Scientist: The target is phosphohistidine phosphatase SixA from Endozoicomonadaceae: MKLIIMRHGEASGSSASDFDRTLTATGRREVATTASKLVESIQIDRVIASPYLRARQTGQIVADEQGCSMTLLESLTPDGQPLTVIEQLPASGVVLLASHMPIVGQLSGLLCDGSTRGGPGFSTAHALILEMDFPAAGLASIVGWVTPH

The starting antibody Fv is: VH: EVQLQESGPSLVKPSQTLSLTCSVTGDSYMRRARSWIRKFPGNKLEYMGYIDKNNDTYYHPSLKSRISITRDTSKNQHYLQLSSVTTEDTATYYCANRRLKYWGEGTLVTVSA VL: DIVLTQSPATLSVTPGDSVSLSCRASQSAEVFMHWYQQKSHESPRLLIKYGDIAASGIPSRFSGSGSGTDFTLSINSVETEDFGMYFCQQSLVDHRTFGGGTKLEIK

Backbone model:
């Protein structure tokens, strides 16, 4: 199994709610760049995104470029619990998660090191590729980063 | 380079089934989701539907009762069947990837008695 | 259905002119709007994706703008090779739709 953990692109600071913040023009460009680089290196079977608009838009751009399906997962929100996310992941295939800091860092740390502490920082539209036999704490190895720069 | 080519009859009688084949060559990821689009006289484009790598399909609601999109991964082909055609189905038919970046050359199909 | 209305239907210009083509959506397409060029006897060519991102290999005279319901394709200093049909297309939902097209023709 391969898991790609991606932080949403740059989002607007002005909105009626945090949930409804959308990608900026810069955010769309950086997401599209990361998505194009992913197409060159990996075939993604499905995208799973946080329902927050900036993450859903990020996930949809990746899914459009890949030509694959996208679904929403409530546990991928900024305050989501990494262990709950792991329990809800598919057991196989190539899956991309479009989500937020801090959960993308916490999930990466949990999968790689068995702890939500000490996971890597994510800049906007940065994607981390992990490899594992199945999703569980401490079972993942880092393959590499795909970034918009 | 990715190349798509439509093939099938250029003339179909009303009430018959229109059957087209799309053949894909090249080194792209075109084998995933594949689409059919048609262009009517007067330059109106219609997205007819797609089939993905899991054989899940999407069809245009107005075509749902008459359309079938299938694929054969061993031949790198996908197929369009449109039943009960009328003269209003006269169009140029294109195959493409789901993202609509790579398009075939198109094939004109005329429905006429 | 997200209905896309393009205007004008025909735009007659001299090479060197700058032009803008409009696409309006019946409901928000957010940023999931794309622009295609189709010349006579050719297949459609992707120009602009996600409202304002040029596709690979597209000349810089082509640009896109807008989000939500109002989108614009701009051609800065039209060249003779630019004459043909232009279509917008939304991908927000699986029920993809196209605009009716704008014909760009020589004056």

Colleague: Every structure and binding effect here is a computer prediction, not a measurement.

Scientist: Numbering each chain sequentially, VL E30 forms a salt bridge with target R56 and a hydrogen bond with Q57. Does E30M strengthen the hold on the target?

Colleague: No, predicted binding gets far weaker, and the mutant has no reliable placement. Methionine lacks the carboxylate that probably anchors this loop. The starting design remains the reference.

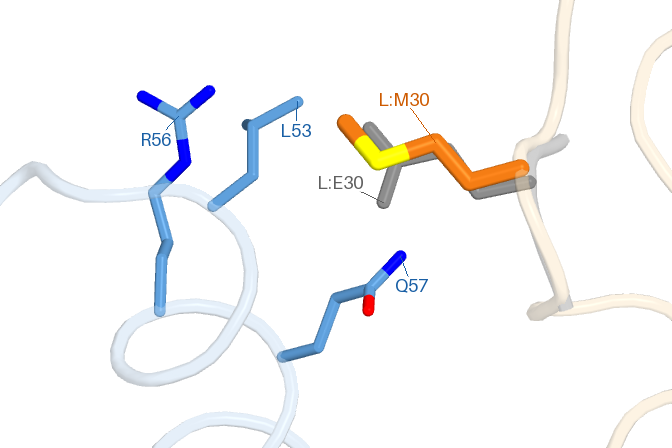
VL E30M near target L53, R56 and Q57, with the old side chain gray, the new one orange and target residues blue. These views use one predicted model apiece and draw its polar contacts as dashes; the text goes by what most predictions agree on, which may be fewer bonds.

Scientist: Take VH A33Y with VL E30T and Y50K. A33 grazes target G67, E30 holds R56 and Q57, and Y50 lies against I61 and hydrogen-bonds to E65. Enhancing, neutral or detrimental?

Colleague: Strongly detrimental, as predicted, with no dependable binding geometry. Losing both a carboxylate and an aromatic ring could explain it, but their effects cannot be separated.

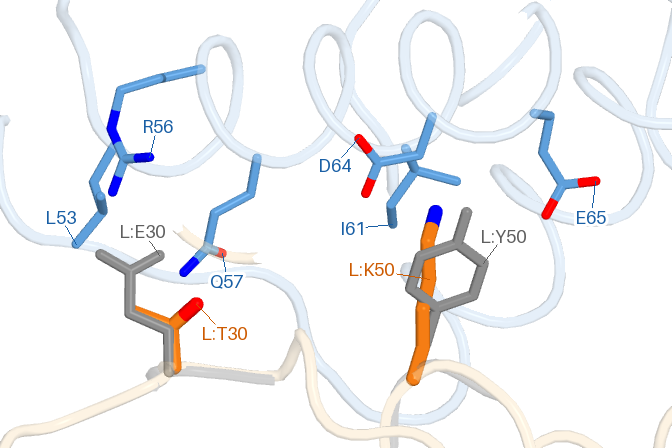
VL Y50K and E30T overlaid on the earlier design's pose, near target R56, Q57, I61 and E65.

Scientist: VH R32 rests against target Q43 and hydrogen-bonds to the Q66 backbone. Which way does R32G move binding?

Colleague: Neither way, by prediction. Glycine only brushes Q66 and G67, so the arginine's contacts seem dispensable here. The reference stays.

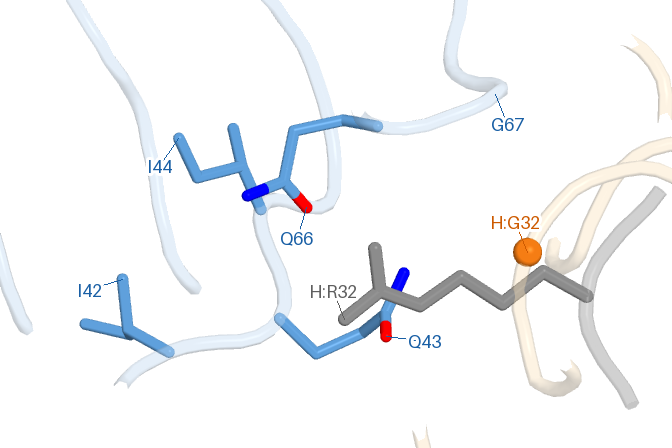
VH R32G near target Q43, Q66 and G67.

Scientist: VH Y29 touches target V39 and Q43, VL F32 sits against Q57, Q60 and I61, and VL L92 hydrogen-bonds to Q60 through its backbone. Do Y29Q, F32W and L92D together improve complementarity?

Colleague: No, modelled binding worsens sharply, and the complex is uncertain. Tryptophan may crowd the helix, or aspartate may repel target D64, but neither is tested alone.

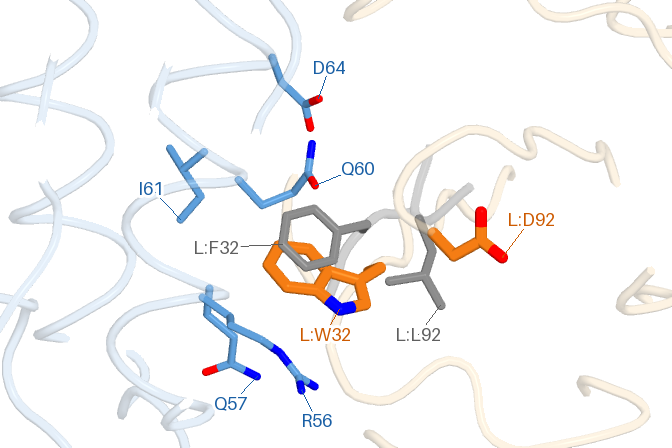
VL F32W and L92D near target Q57, Q60, I61 and D64.

Scientist: VL D52 forms salt bridges with target R28 and R29, plus a backbone hydrogen bond to R29. Is D52T better, worse or the same as the reference?

Colleague: About the same in predicted binding, so it is not kept. Threonine hardly reaches either arginine, and VH R99 loses contact with target D64. However, the VL Y50 and G66 backbones gain hydrogen bonds to R28, which may compensate.

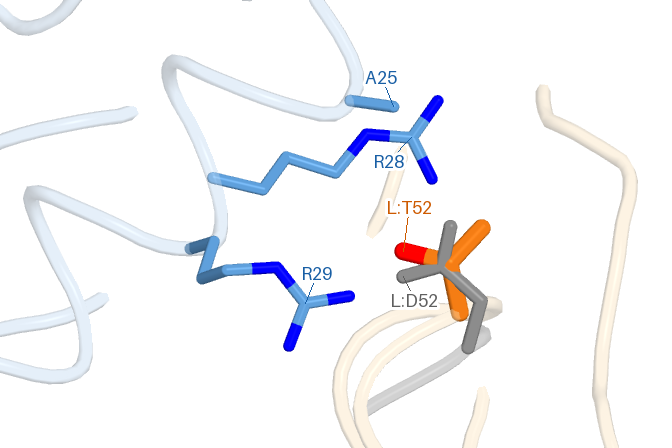
VL D52T near target A25, R28 and R29.

Scientist: VL K49, in the framework, makes a salt bridge with target E65. Does K49R tighten the hold?

Colleague: No, computed binding gets weaker. The salt bridge survives, but VL Y50 no longer packs against E65. The bulkier arginine may disturb its neighbour despite having the same charge.

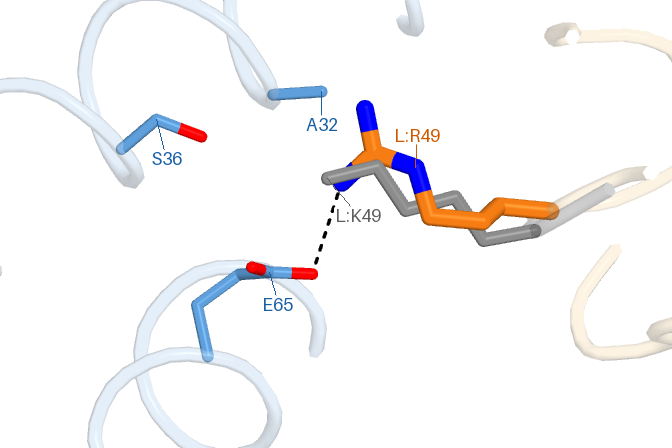
VL K49R near target A32, S36 and E65.

Scientist: How would you classify VH Y29R, replacing the ring that touches target V39 and Q43?

Colleague: Predicted to be neutral, leaving the reference unchanged. Arginine keeps the V39 contact and loses Q43, suggesting that an aromatic ring is optional here.

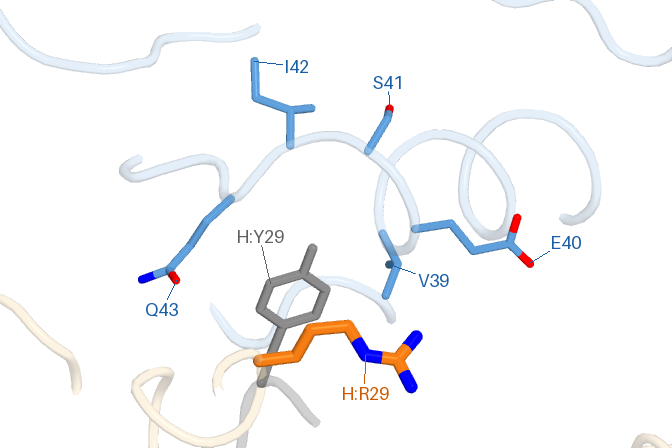
VH Y29R near target V39 and Q43.

Scientist: VH R98 contacts target G67 and hydrogen-bonds to the C68 backbone. VL E30 holds R56 and Q57, and VL I53 leans on R28 and R29. Where does binding go with R98F, E30D and I53L?

Colleague: Downward, in the prediction. F98 lies against D64 and G67, VH A33 gains packing with G67, and L53 keeps isoleucine's contacts. D30 retains Q57 but loses the R56 bridge, plausibly because it is too short. VL K49, Y50 and S91 also lose contacts, so the cause is not isolated.

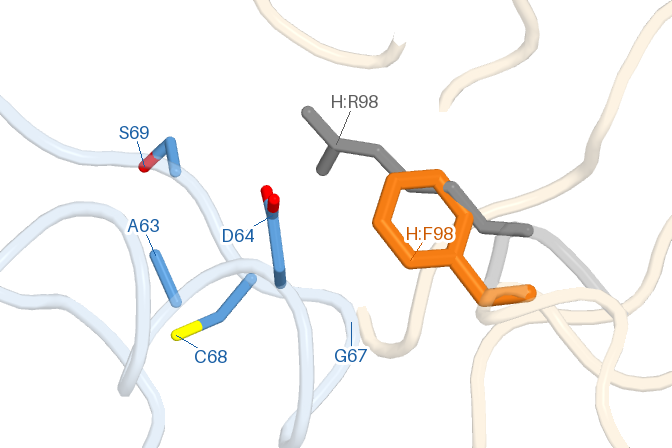
VH R98F near target D64, G67 and C68.

Scientist: VL Y50 packs against target I61 and E65 and hydrogen-bonds to E65. Does Y50E improve the fit?

Colleague: No, expected binding is much worse, with no trustworthy placement. Glutamate probably sacrifices the ring's packing while bringing negative charge close to target D64 and E65.

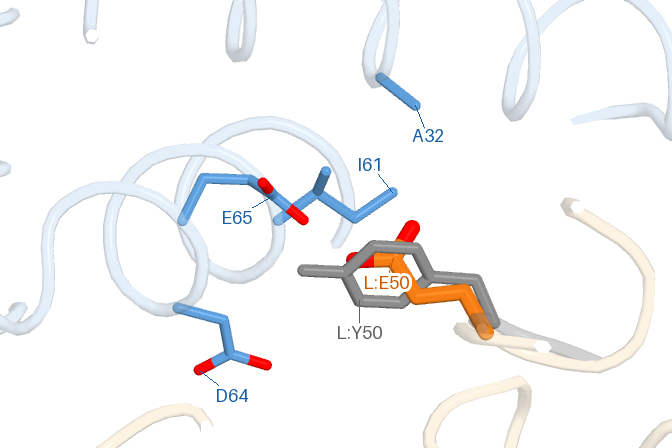
VL Y50E overlaid on the earlier design's pose, near target I61, D64 and E65.

Scientist: In VH, K53 forms a salt bridge with target D45, N54 has no steady contact, and R98 meets G67 and the C68 backbone. How does the K53N, N54Q, R98M mutant compare?

Colleague: Better in predicted binding, and it becomes the reference. N53 hydrogen-bonds to the target's D45 and S69 backbones and touches C68, Q54 bonds to the D45 backbone, and M98 rests against D64 and G67. VH R32 and A33 gain contacts, while R99 loses D64. Neutral amides may suit this accessible backbone, though the credit belongs to all three mutations together.

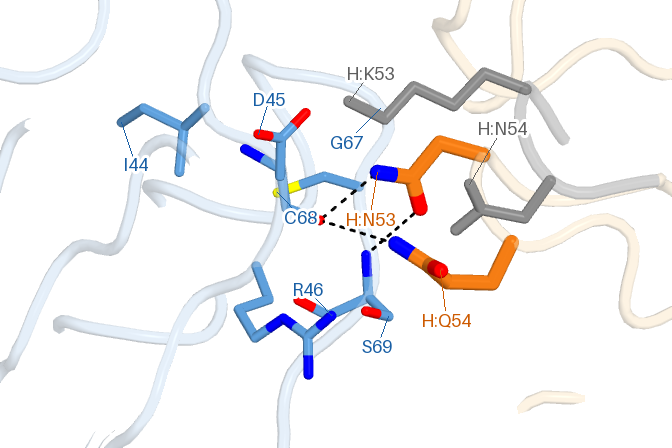
VH K53N and N54Q near target D45, C68 and S69.

Scientist: VH M98 now touches target D64 and G67, VL E30 holds R56 and Q57, and VL Y50 contacts R28, I61 and E65. Do M98F, E30Y and Y50F strengthen binding?

Colleague: No, it is predicted to weaken greatly, and the arrangement is unreliable. The E30 carboxylate and Y50 hydroxyl both disappear, likely costing polar contacts, although M98F may contribute.

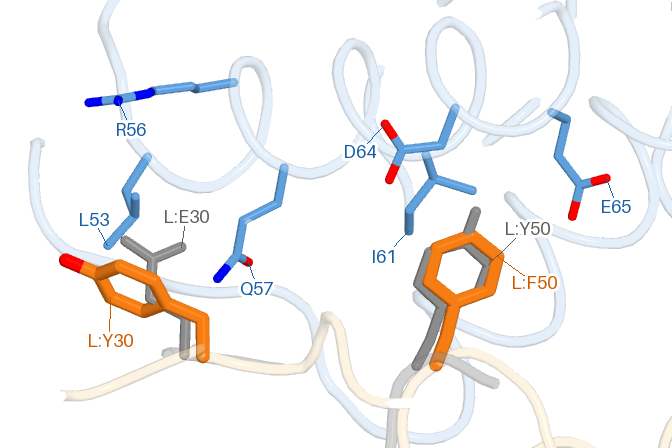
VL Y50F and E30Y near target R56, Q57, I61 and E65.

Scientist: How would you classify VL E30T alone, replacing the partner of target R56 and Q57?

Colleague: Severely detrimental, in the model. Threonine only skims Q57. The VL S91 and L92 backbones lose their bonds to target Q60, and VH M98 loses D64. Glutamate's charge and reach appear to steady contacts well beyond its own.

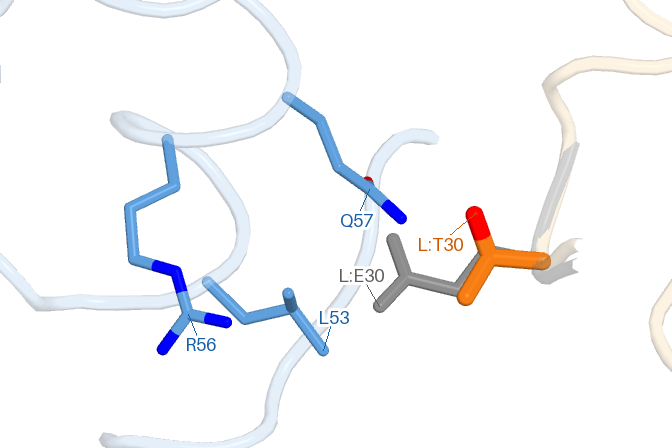
VL E30T near target L53, R56 and Q57.

Scientist: VL V31 touches only target R28. Which direction does V31F take binding?

Colleague: Upward: predicted binding improves, making this the reference. Phenylalanine keeps R28 and reaches L23, Q57 and I61. The larger ring seems to cover a partly hydrophobic patch that valine leaves open.

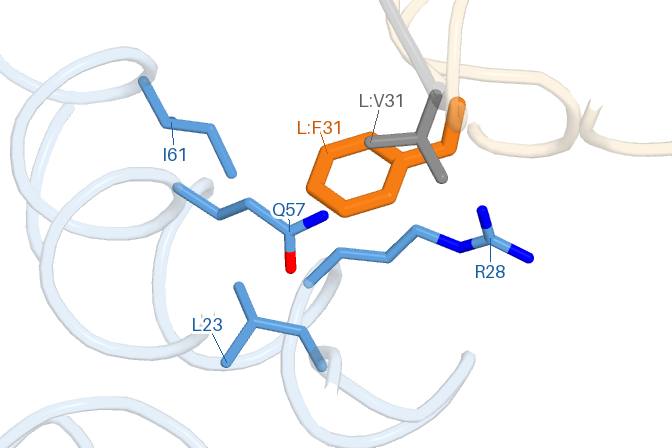
VL V31F near target L23, R28, Q57 and I61.

Scientist: VH R31 forms a salt bridge with target D45, VH R99 with E65, and VL D52 with R28 and R29. Do R31A, R99T and D52S improve complementarity?

Colleague: No, computed binding is roughly unchanged, and the reference stays. A31 makes no steady contact, T99 lies against D64 and E65, and S52 grazes A25 and R28. Hydrogen bonds rearrange around VH N53 and A33, and VL Y50 gains one to R28, perhaps offsetting the lost bridges.

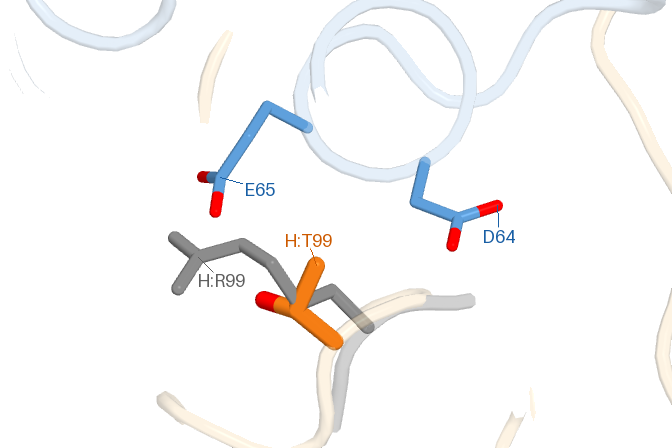
VH R99T near target D64 and E65.

Scientist: In VL, F31 contacts target L23, R28, Q57 and I61, F32 contacts Q57, Q60 and I61, and D52 pairs with R28 and R29. Is F31Y with F32I and D52R better, worse or the same?

Colleague: Far worse by prediction, with no convincing complex. R52 may repel the target arginines, and changing both phenylalanines may spoil their packing, but no single mutation can be blamed.

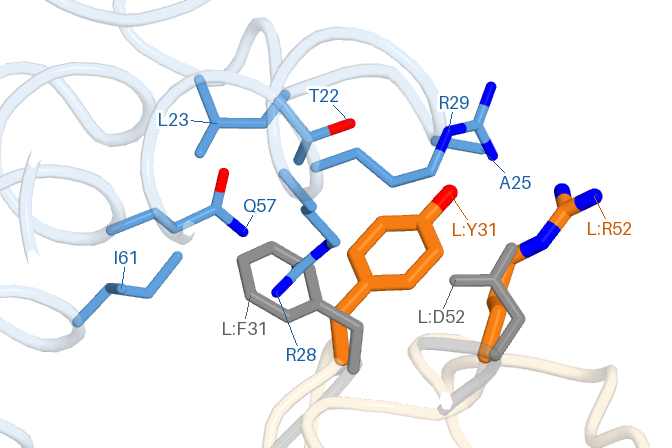
VL F31Y and D52R near target L23, R28, R29, Q57 and I61.

Scientist: Which design is best overall?

Colleague: The one carrying VH K53N, N54Q and R98M with VL V31F. It is predicted to bind far better than the start, with a confidently modelled interface: VH: EVQLQESGPSLVKPSQTLSLTCSVTGDSYMRRARSWIRKFPGNKLEYMGYIDNQNDTYYHPSLKSRISITRDTSKNQHYLQLSSVTTEDTATYYCANMRLKYWGEGTLVTVSA VL: DIVLTQSPATLSVTPGDSVSLSCRASQSAEFFMHWYQQKSHESPRLLIKYGDIAASGIPSRFSGSGSGTDFTLSINSVETEDFGMYFCQQSLVDHRTFGGGTKLEIK

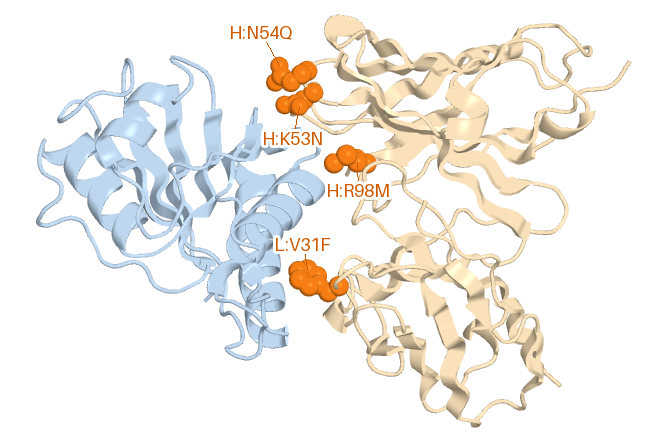
The final complex, with the target pale blue, the binder pale orange and side chains that differ from the start as orange spheres.

Scientist: So what does this target want from a binder?

Colleague: Along the target helix from R56 to E65, the predictions favor glutamate at VL 30 for R56 and Q57, phenylalanine at VL 31 reaching toward L23 and I61, and tyrosine at VL 50 against I61 and E65. VL F32 is worth keeping, though it only changes alongside other mutations. In VH, they favor N53 and Q54 facing the target backbone around D45, combined with M98 against D64 and G67.

VH 29, 31, 32 and 99 and VL 52 tolerate certain replacements, so not every salt bridge looks essential. The predictions argue against removing or shortening the acid at VL 30, putting an acid at VL 50 or enlarging VL K49 to arginine, and more tentatively against positive charge facing target R28 and R29.